# Substitutions in a minibinder against a Gillisia acyl-CoA thioester hydrolase

The target was an acyl-CoA thioester hydrolase from an unclassified Gillisia.

Target sequence: MKSHQTYVKVRYAETDQMGVVHHGNYAQYLEMARIDWLEELGVSYGSMEKDGIMLPVYVMSFKFLQPAHFEDTLRIETKLMELPRVKIGFEYTIYNQNEQLITTASTVLVFMDSITKRPVRCPQFLLEKLKD

Starting binder sequence: GYSVTARNLGMLIDLLDLLTPDDRRRLYASEDVEEIARAAEERYRAKYRSDEPFEVTIRPEPQ

Structure prediction before any mutation:
């Protein structure tokens, strides 16, 4: 099972004058969701960085279907696209507290050596957990 | 609604921050999407003095 759910309460600072979430904040919501997803596998961003592996975003896509508002609770369902090689891809589906679909998204990230800044393959320790 | 694809996260965030509340309302209604996207790119280039390739694509998603 590769799906994980993250809950985010929309804060005042994340909204405009009309109480609608600024779209840029969705990038942070997705980051929280994929960090949660990795931690469920026992993998942290911090530990990967200590091992010299960075995971920058390569491409990001959003479909903004309905606005989210201040005090909404967003449920973010995160799924792995496929078994990673050099890139790791996630799909996200975001519902509000009334289970209305508000946003879908995807990210593709690249495993990179933090010193050389060159792409590398998915670390073996992560690949092993994904195959379990 | 509307969709956005970007290969430059910083550019995406900065562009989306330039949208007005009225722009957002119209984008959610799939109204004037190309006009709003073009104007936002122009504002982005003016503010950041950028001639770099624009790496954000905005499209309507009527629904």
């Amino acid at each position: 099972m590769k799906s994980h759910q993250t809950y985010v309460k929309v804060r005042y600072a994340e909204t405009d004058q009309m109480g609608v979430v600024h779209h840029g904040n969705y990038a942070q919501y997705l980051e929280m969701a994929r960090i949660d997803w990795l931690e469920e596998l026992g993998v942290s961003y911090g530990s990967m960085e200590k091992d010299g592996i960075m995971l920058p975003v390569y491409v990001m896509s959003f479909k903004f279907l309905q606005p989210a508002h201040f005090e909404d609770t967003l449920r973010i369902e995160t799924k792995l696209m496929e078994l990673p090689r050099v890139k790791i891809g996630f799909e996200y589906t975001i519902y509000n507290q009334n289970e209305q679909l508000i946003t879908t998204a995807s990210t593709v990230l690249v495993f990179m050596d933090s010193i050389t800044k060159r792409p590398v393959r998915c670390p073996q320790f992560l690949l092993e957990k994904l195959k379990d | 609604g509307y969709s956005v694809t970007a290969r430059n996260l910083g550019m995406l965030i900065d562009l989306l921050d330039l949208l007005t509340p009225d722009d957002r309302r119209r984008l959610y209604a799939s109204e004037d999407v190309e006009e709003i996207a073009r104007a936002a790119e122009e504002r982005y280039r003016a503010k950041y003095r950028s001639d770099e390739p624009f790496e954000v694509t905005i499209r309507p998603e009527p629904q």

All structures and binding effects described here were predicted by a model, and experiments might show otherwise.

## Y2→L and Y28→N

The first design combined Y2→L in the binder's first strand with Y28→N in its second helix, and was predicted to be severely damaging relative to the starting sequence, which remained the reference. Both tyrosines had hydrogen-bonded to target H23 and packed against H23 and F64. Without them the binder could not be placed reliably, although neither substitution could be blamed alone.

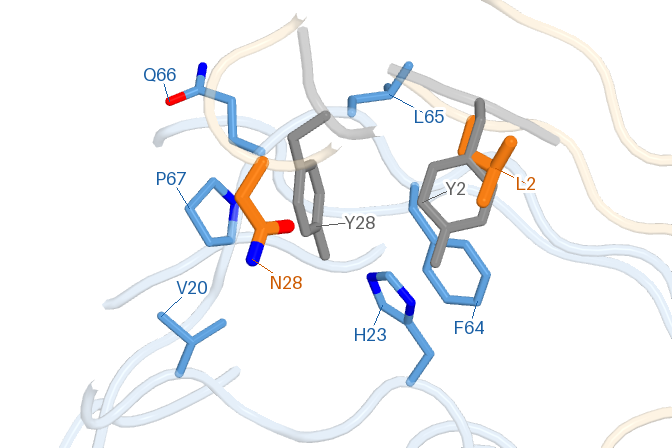
Y2→L and Y28→N near target H23 and F64, with old side chains gray, new ones orange and target residues blue. Throughout, dashed lines are the polar contacts of just the one model drawn; a bond that most other predictions lack is treated as absent in the text.

## L12→F and I13→V

Together, L12→F and I13→V in the first helix were computed to be favorable, giving a new reference. F12 kept leucine's contacts with target M60 and F62 and added H23, G24 and A27, while V13, like isoleucine, only grazed G24. Binder R7 lost its hydrogen bond to target Y58. The larger ring plausibly filled space between the target's helix and strand, but its contribution was not isolated.

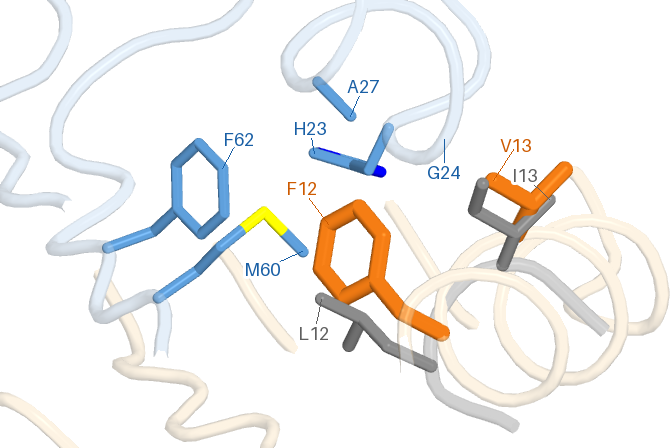
L12→F and I13→V with target H23, G24, A27, M60 and F62.

## Y28→D

Y28→D in the second helix was predicted to be damaging and was dropped. Tyrosine had hydrogen-bonded to target H23 and lain against F64, L65, Q66 and P67, whereas aspartate merely brushed H23. The short, charged side chain probably could not cover this surface.

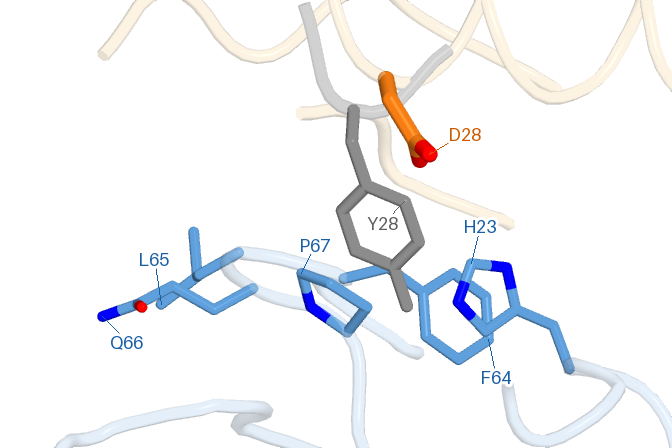
Y28→D beside target H23 and F64 through P67.

## A6→L

In the first strand, A6→L was computed to be strongly unfavorable, so the reference stood. Alanine had packed against target M60 and shared a backbone hydrogen bond with it. Leucine yielded no dependable binding arrangement, suggesting too little room for a bulkier side chain where the strands paired.

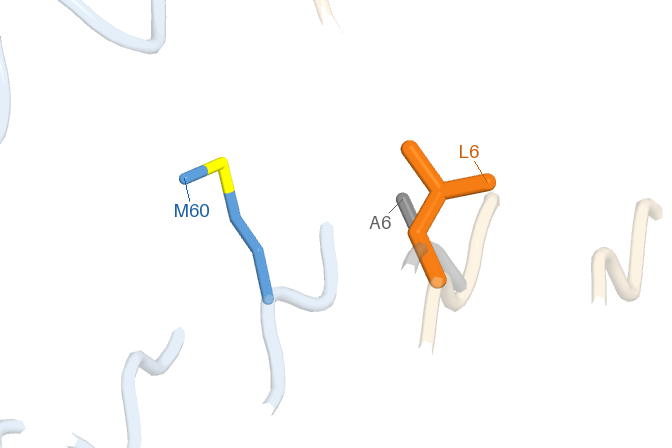
A6→L next to target M60.

## L9→Q

L9→Q in the first helix was predicted to be advantageous and was carried forward. Glutamine retained leucine's contact with target M60 and also reached A27, while binder V13 settled against target G24. No new hydrogen bond to the target appeared, so the benefit may have come from the longer side chain's reach.

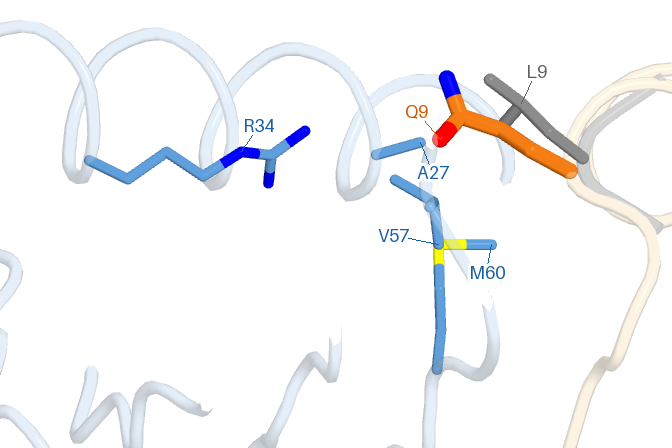
L9→Q among target A27, R34, V57 and M60.

## Y28→D with Q9 present

Repeated on the new reference, Y28→D was again computed to be unfavorable and was not kept. The tyrosine's hydrogen bond and broad packing gave way to a glancing contact with target H23. Binder Q9 gained a contact with target V57, but this apparently did not compensate.

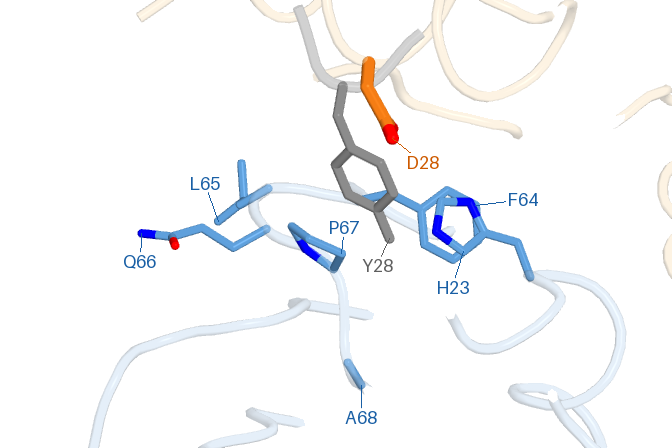
Y28→D with target H23 and F64 through A68.

## V4→Q

The first-strand substitution V4→Q was predicted to be highly damaging and was discarded. Valine had made a backbone hydrogen bond with target F62 and packed against F64; the glutamine design had no reliable placement. Valine favors strand geometry and suits an aromatic neighbor, and losing either property could have mattered.

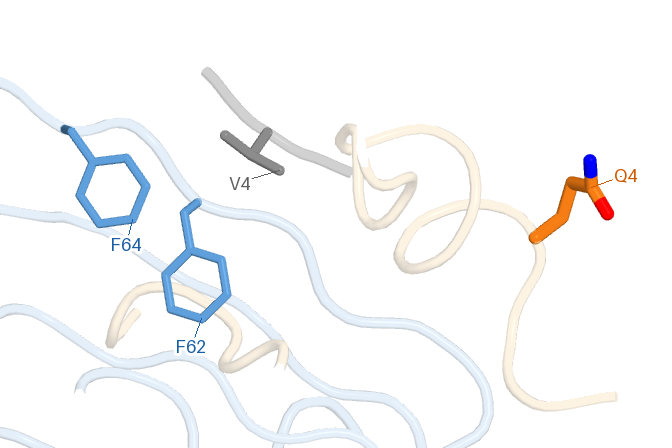
V4→Q overlaid on the reference pose, with target F62 and F64.

## S3→K and E61→Q

Pairing S3→K in the first strand with E61→Q in a binder loop was computed to be very unfavorable, leaving the reference unchanged. Both original residues had touched target K63, E61 also forming a salt bridge, and the new complex could not be modelled with confidence. Adding a positive charge while removing a negative one may have caused repulsion near that lysine, though the two effects were not separated.

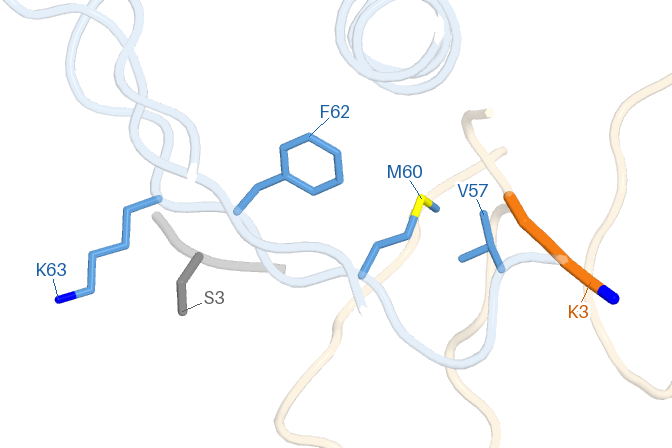
S3→K overlaid on the reference pose, with target V57, M60, F62 and K63.

## R7→H

R7→H, in the loop after the first strand, was predicted to be tolerated, with no gain to displace the reference. Histidine rested against target V59 as arginine had, suggesting that this contact did not require arginine's length or charge.

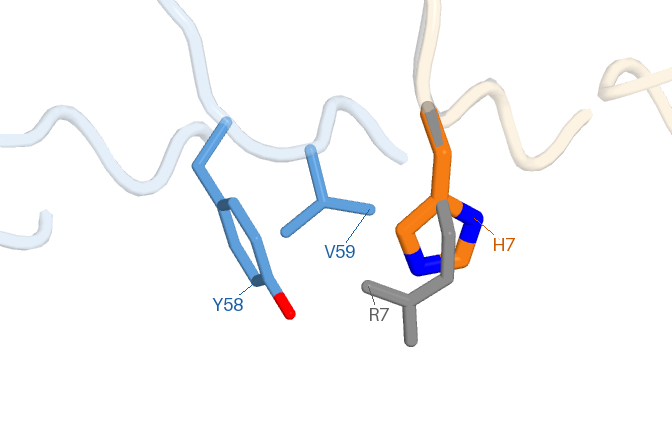
R7→H beside target Y58 and V59.

## S3→Y

The strand substitution S3→Y was computed to be neutral and was not adopted. Tyrosine kept serine's packing against target K63 and added a hydrogen bond to it, but binder E61 lost its packing against the same lysine. The gain and loss may have cancelled.

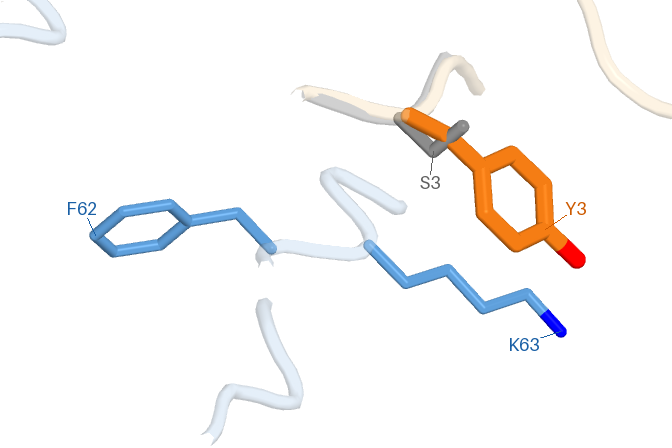
S3→Y near target F62 and K63.

## R24→T

In the second helix, R24→T was predicted to be tolerated, and the reference kept its arginine. Threonine preserved the packing against target H23 but gave up the salt bridge to D16. That charge pair apparently contributed little, as often happens when water competes for both partners.

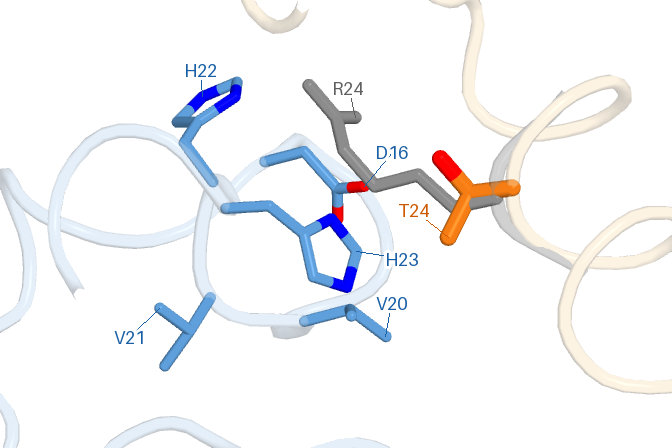
R24→T with target D16 and V20 through H23.

## P21→R

P21→R, early in the second helix, was computed to be unfavorable and was set aside. Proline had touched target D16 and M18, whereas arginine retained only M18 and formed no salt bridge with D16. A compact, rigid residue may have fitted this target loop better than a long, flexible one.

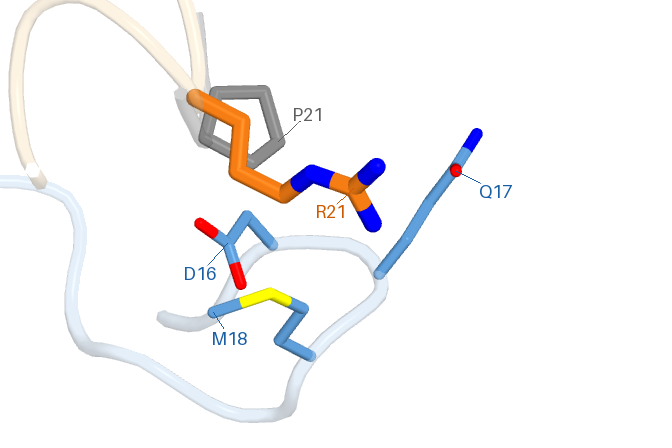
P21→R facing target D16, Q17 and M18.

## Y28→N

On its own, Y28→N was predicted to be severely damaging, so tyrosine stayed. Asparagine only skimmed target V20 and H23, losing the hydrogen bond to H23 and the packing along F64 through P67. As with aspartate, a small polar group seemed unable to replace the ring, even without a charge.

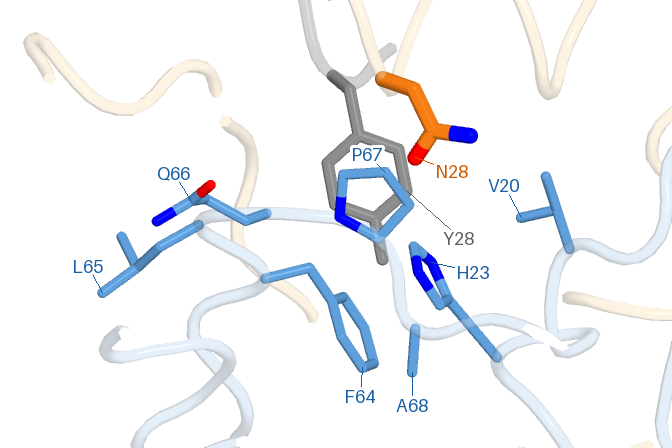
Y28→N near target V20, H23 and F64 through A68.

## Y2→F

Y2→F in the first strand was predicted to be strongly advantageous, and this design became the reference. Phenylalanine kept the packing against target H23 and F64 and the backbone hydrogen bond with F64, losing only the side-chain hydrogen bond to H23. The contacts did not explain so large a gain. Possibly, stripping water from the hydroxyl had cost more than its hydrogen bond returned.

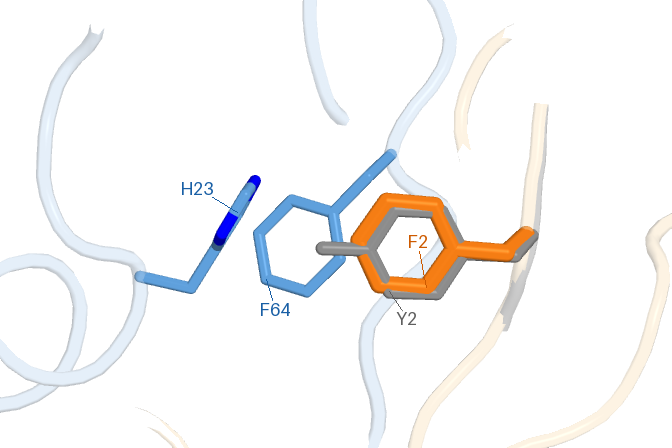
Y2→F with target H23 and F64.

## R7→W

The loop substitution R7→W was computed to be highly unfavorable and was rejected. Arginine had lain against target V59, but with tryptophan no trustworthy complex emerged. Since histidine had been tolerated, the larger double ring may have been too bulky here.

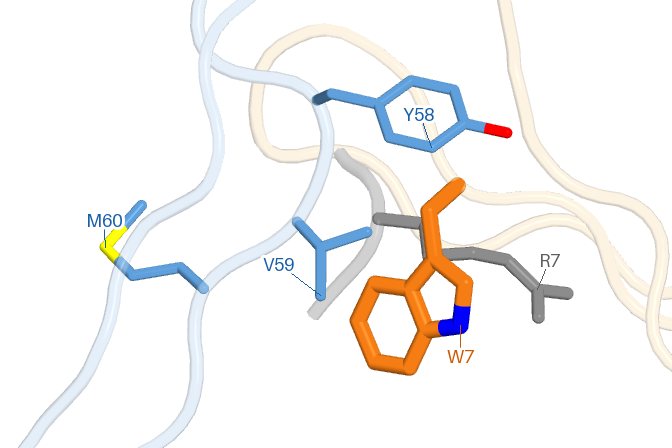
R7→W beside target Y58, V59 and M60.

## R24→P

R24→P in the second helix was predicted to be very damaging, and the reference held. Arginine had contacted target D16, H22 and H23, with a salt bridge to D16; with proline the binder's position became uncertain. Threonine had shed that bridge harmlessly, so a likelier cause was helix disruption by proline, which lacks a backbone amide hydrogen.

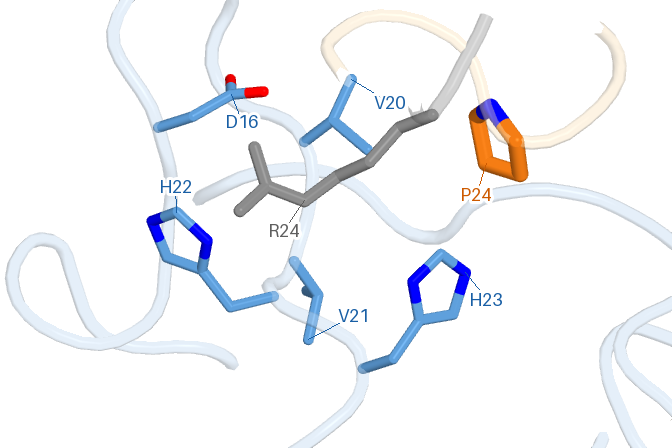
R24→P near target D16 and V20 through H23.

## S3→T and E42→R

Combining S3→T in the first strand with E42→R in the third helix was computed to be neutral, and neither was retained. Threonine touched target K63 as serine had, while binder position 42 made no lasting target contact in either form. A hydrogen bond from binder D17 to target H22 disappeared without evident cost.

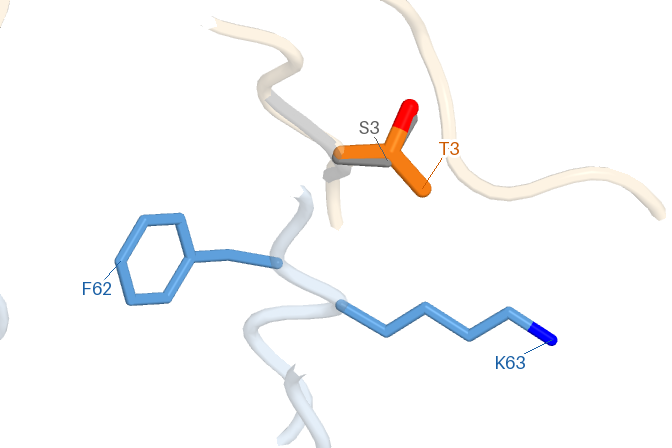
S3→T beside target F62 and K63.

## Y28→F

Y28→F in the second helix was computed to be unfavorable and was not carried forward. The ring still packed against target H23 and F64 through P67, but its hydrogen bond to H23 was gone. Binder V13 and D17 also lost contacts with target G24 and H22, respectively. Unlike the hydroxyl at binder position 2, this one appeared useful.

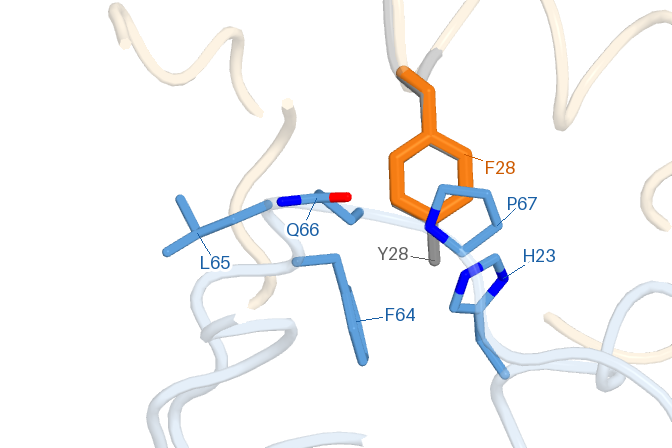
Y28→F with target H23 and F64 through P67.

## The resulting design

The best design carried Y2→F, L9→Q, L12→F and I13→V. It was predicted to be far more favorable than the starting binder, with a confidently modelled interface.

Final binder sequence: GFSVTARNQGMFVDLLDLLTPDDRRRLYASEDVEEIARAAEERYRAKYRSDEPFEVTIRPEPQ

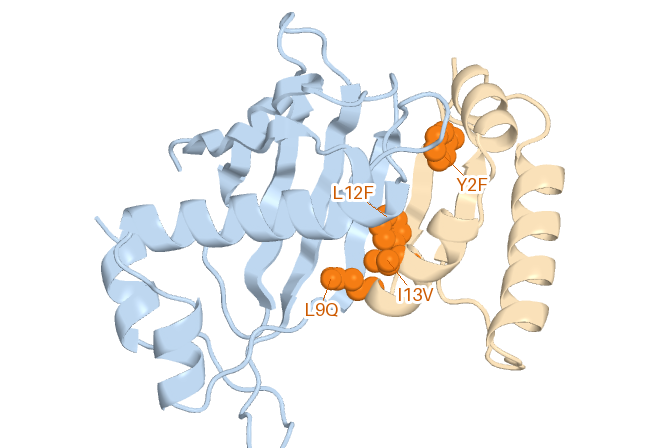
The final complex, with the target pale blue, the binder pale orange and side chains that differ from the start as orange spheres.

## What the target wanted from a binder

The predictions favored a binder strand whose positions 2, 4 and 6 paired through the backbone with target F64, F62 and M60. The preferred side chains were phenylalanine at 2, hydrophobic valine at 4 and small alanine at 6. In the binder's helices, they favored glutamine at 9 against target A27 and M60, and phenylalanine at 12, tested only with valine at 13, spanning the target's helix and strand. Binder position 28 did best with tyrosine, its ring covering target F64 through P67 and its hydroxyl available to bond with H23.

Binder position 3 accepted tyrosine or threonine, 7 accepted histidine and 24 accepted threonine. The predictions argued against small polar residues at 28, glutamine at 4, leucine at 6, tryptophan at 7, arginine at 21 and proline at 24. They also disfavored combining lysine at 3 with loss of the negative charge at 61, beside target K63.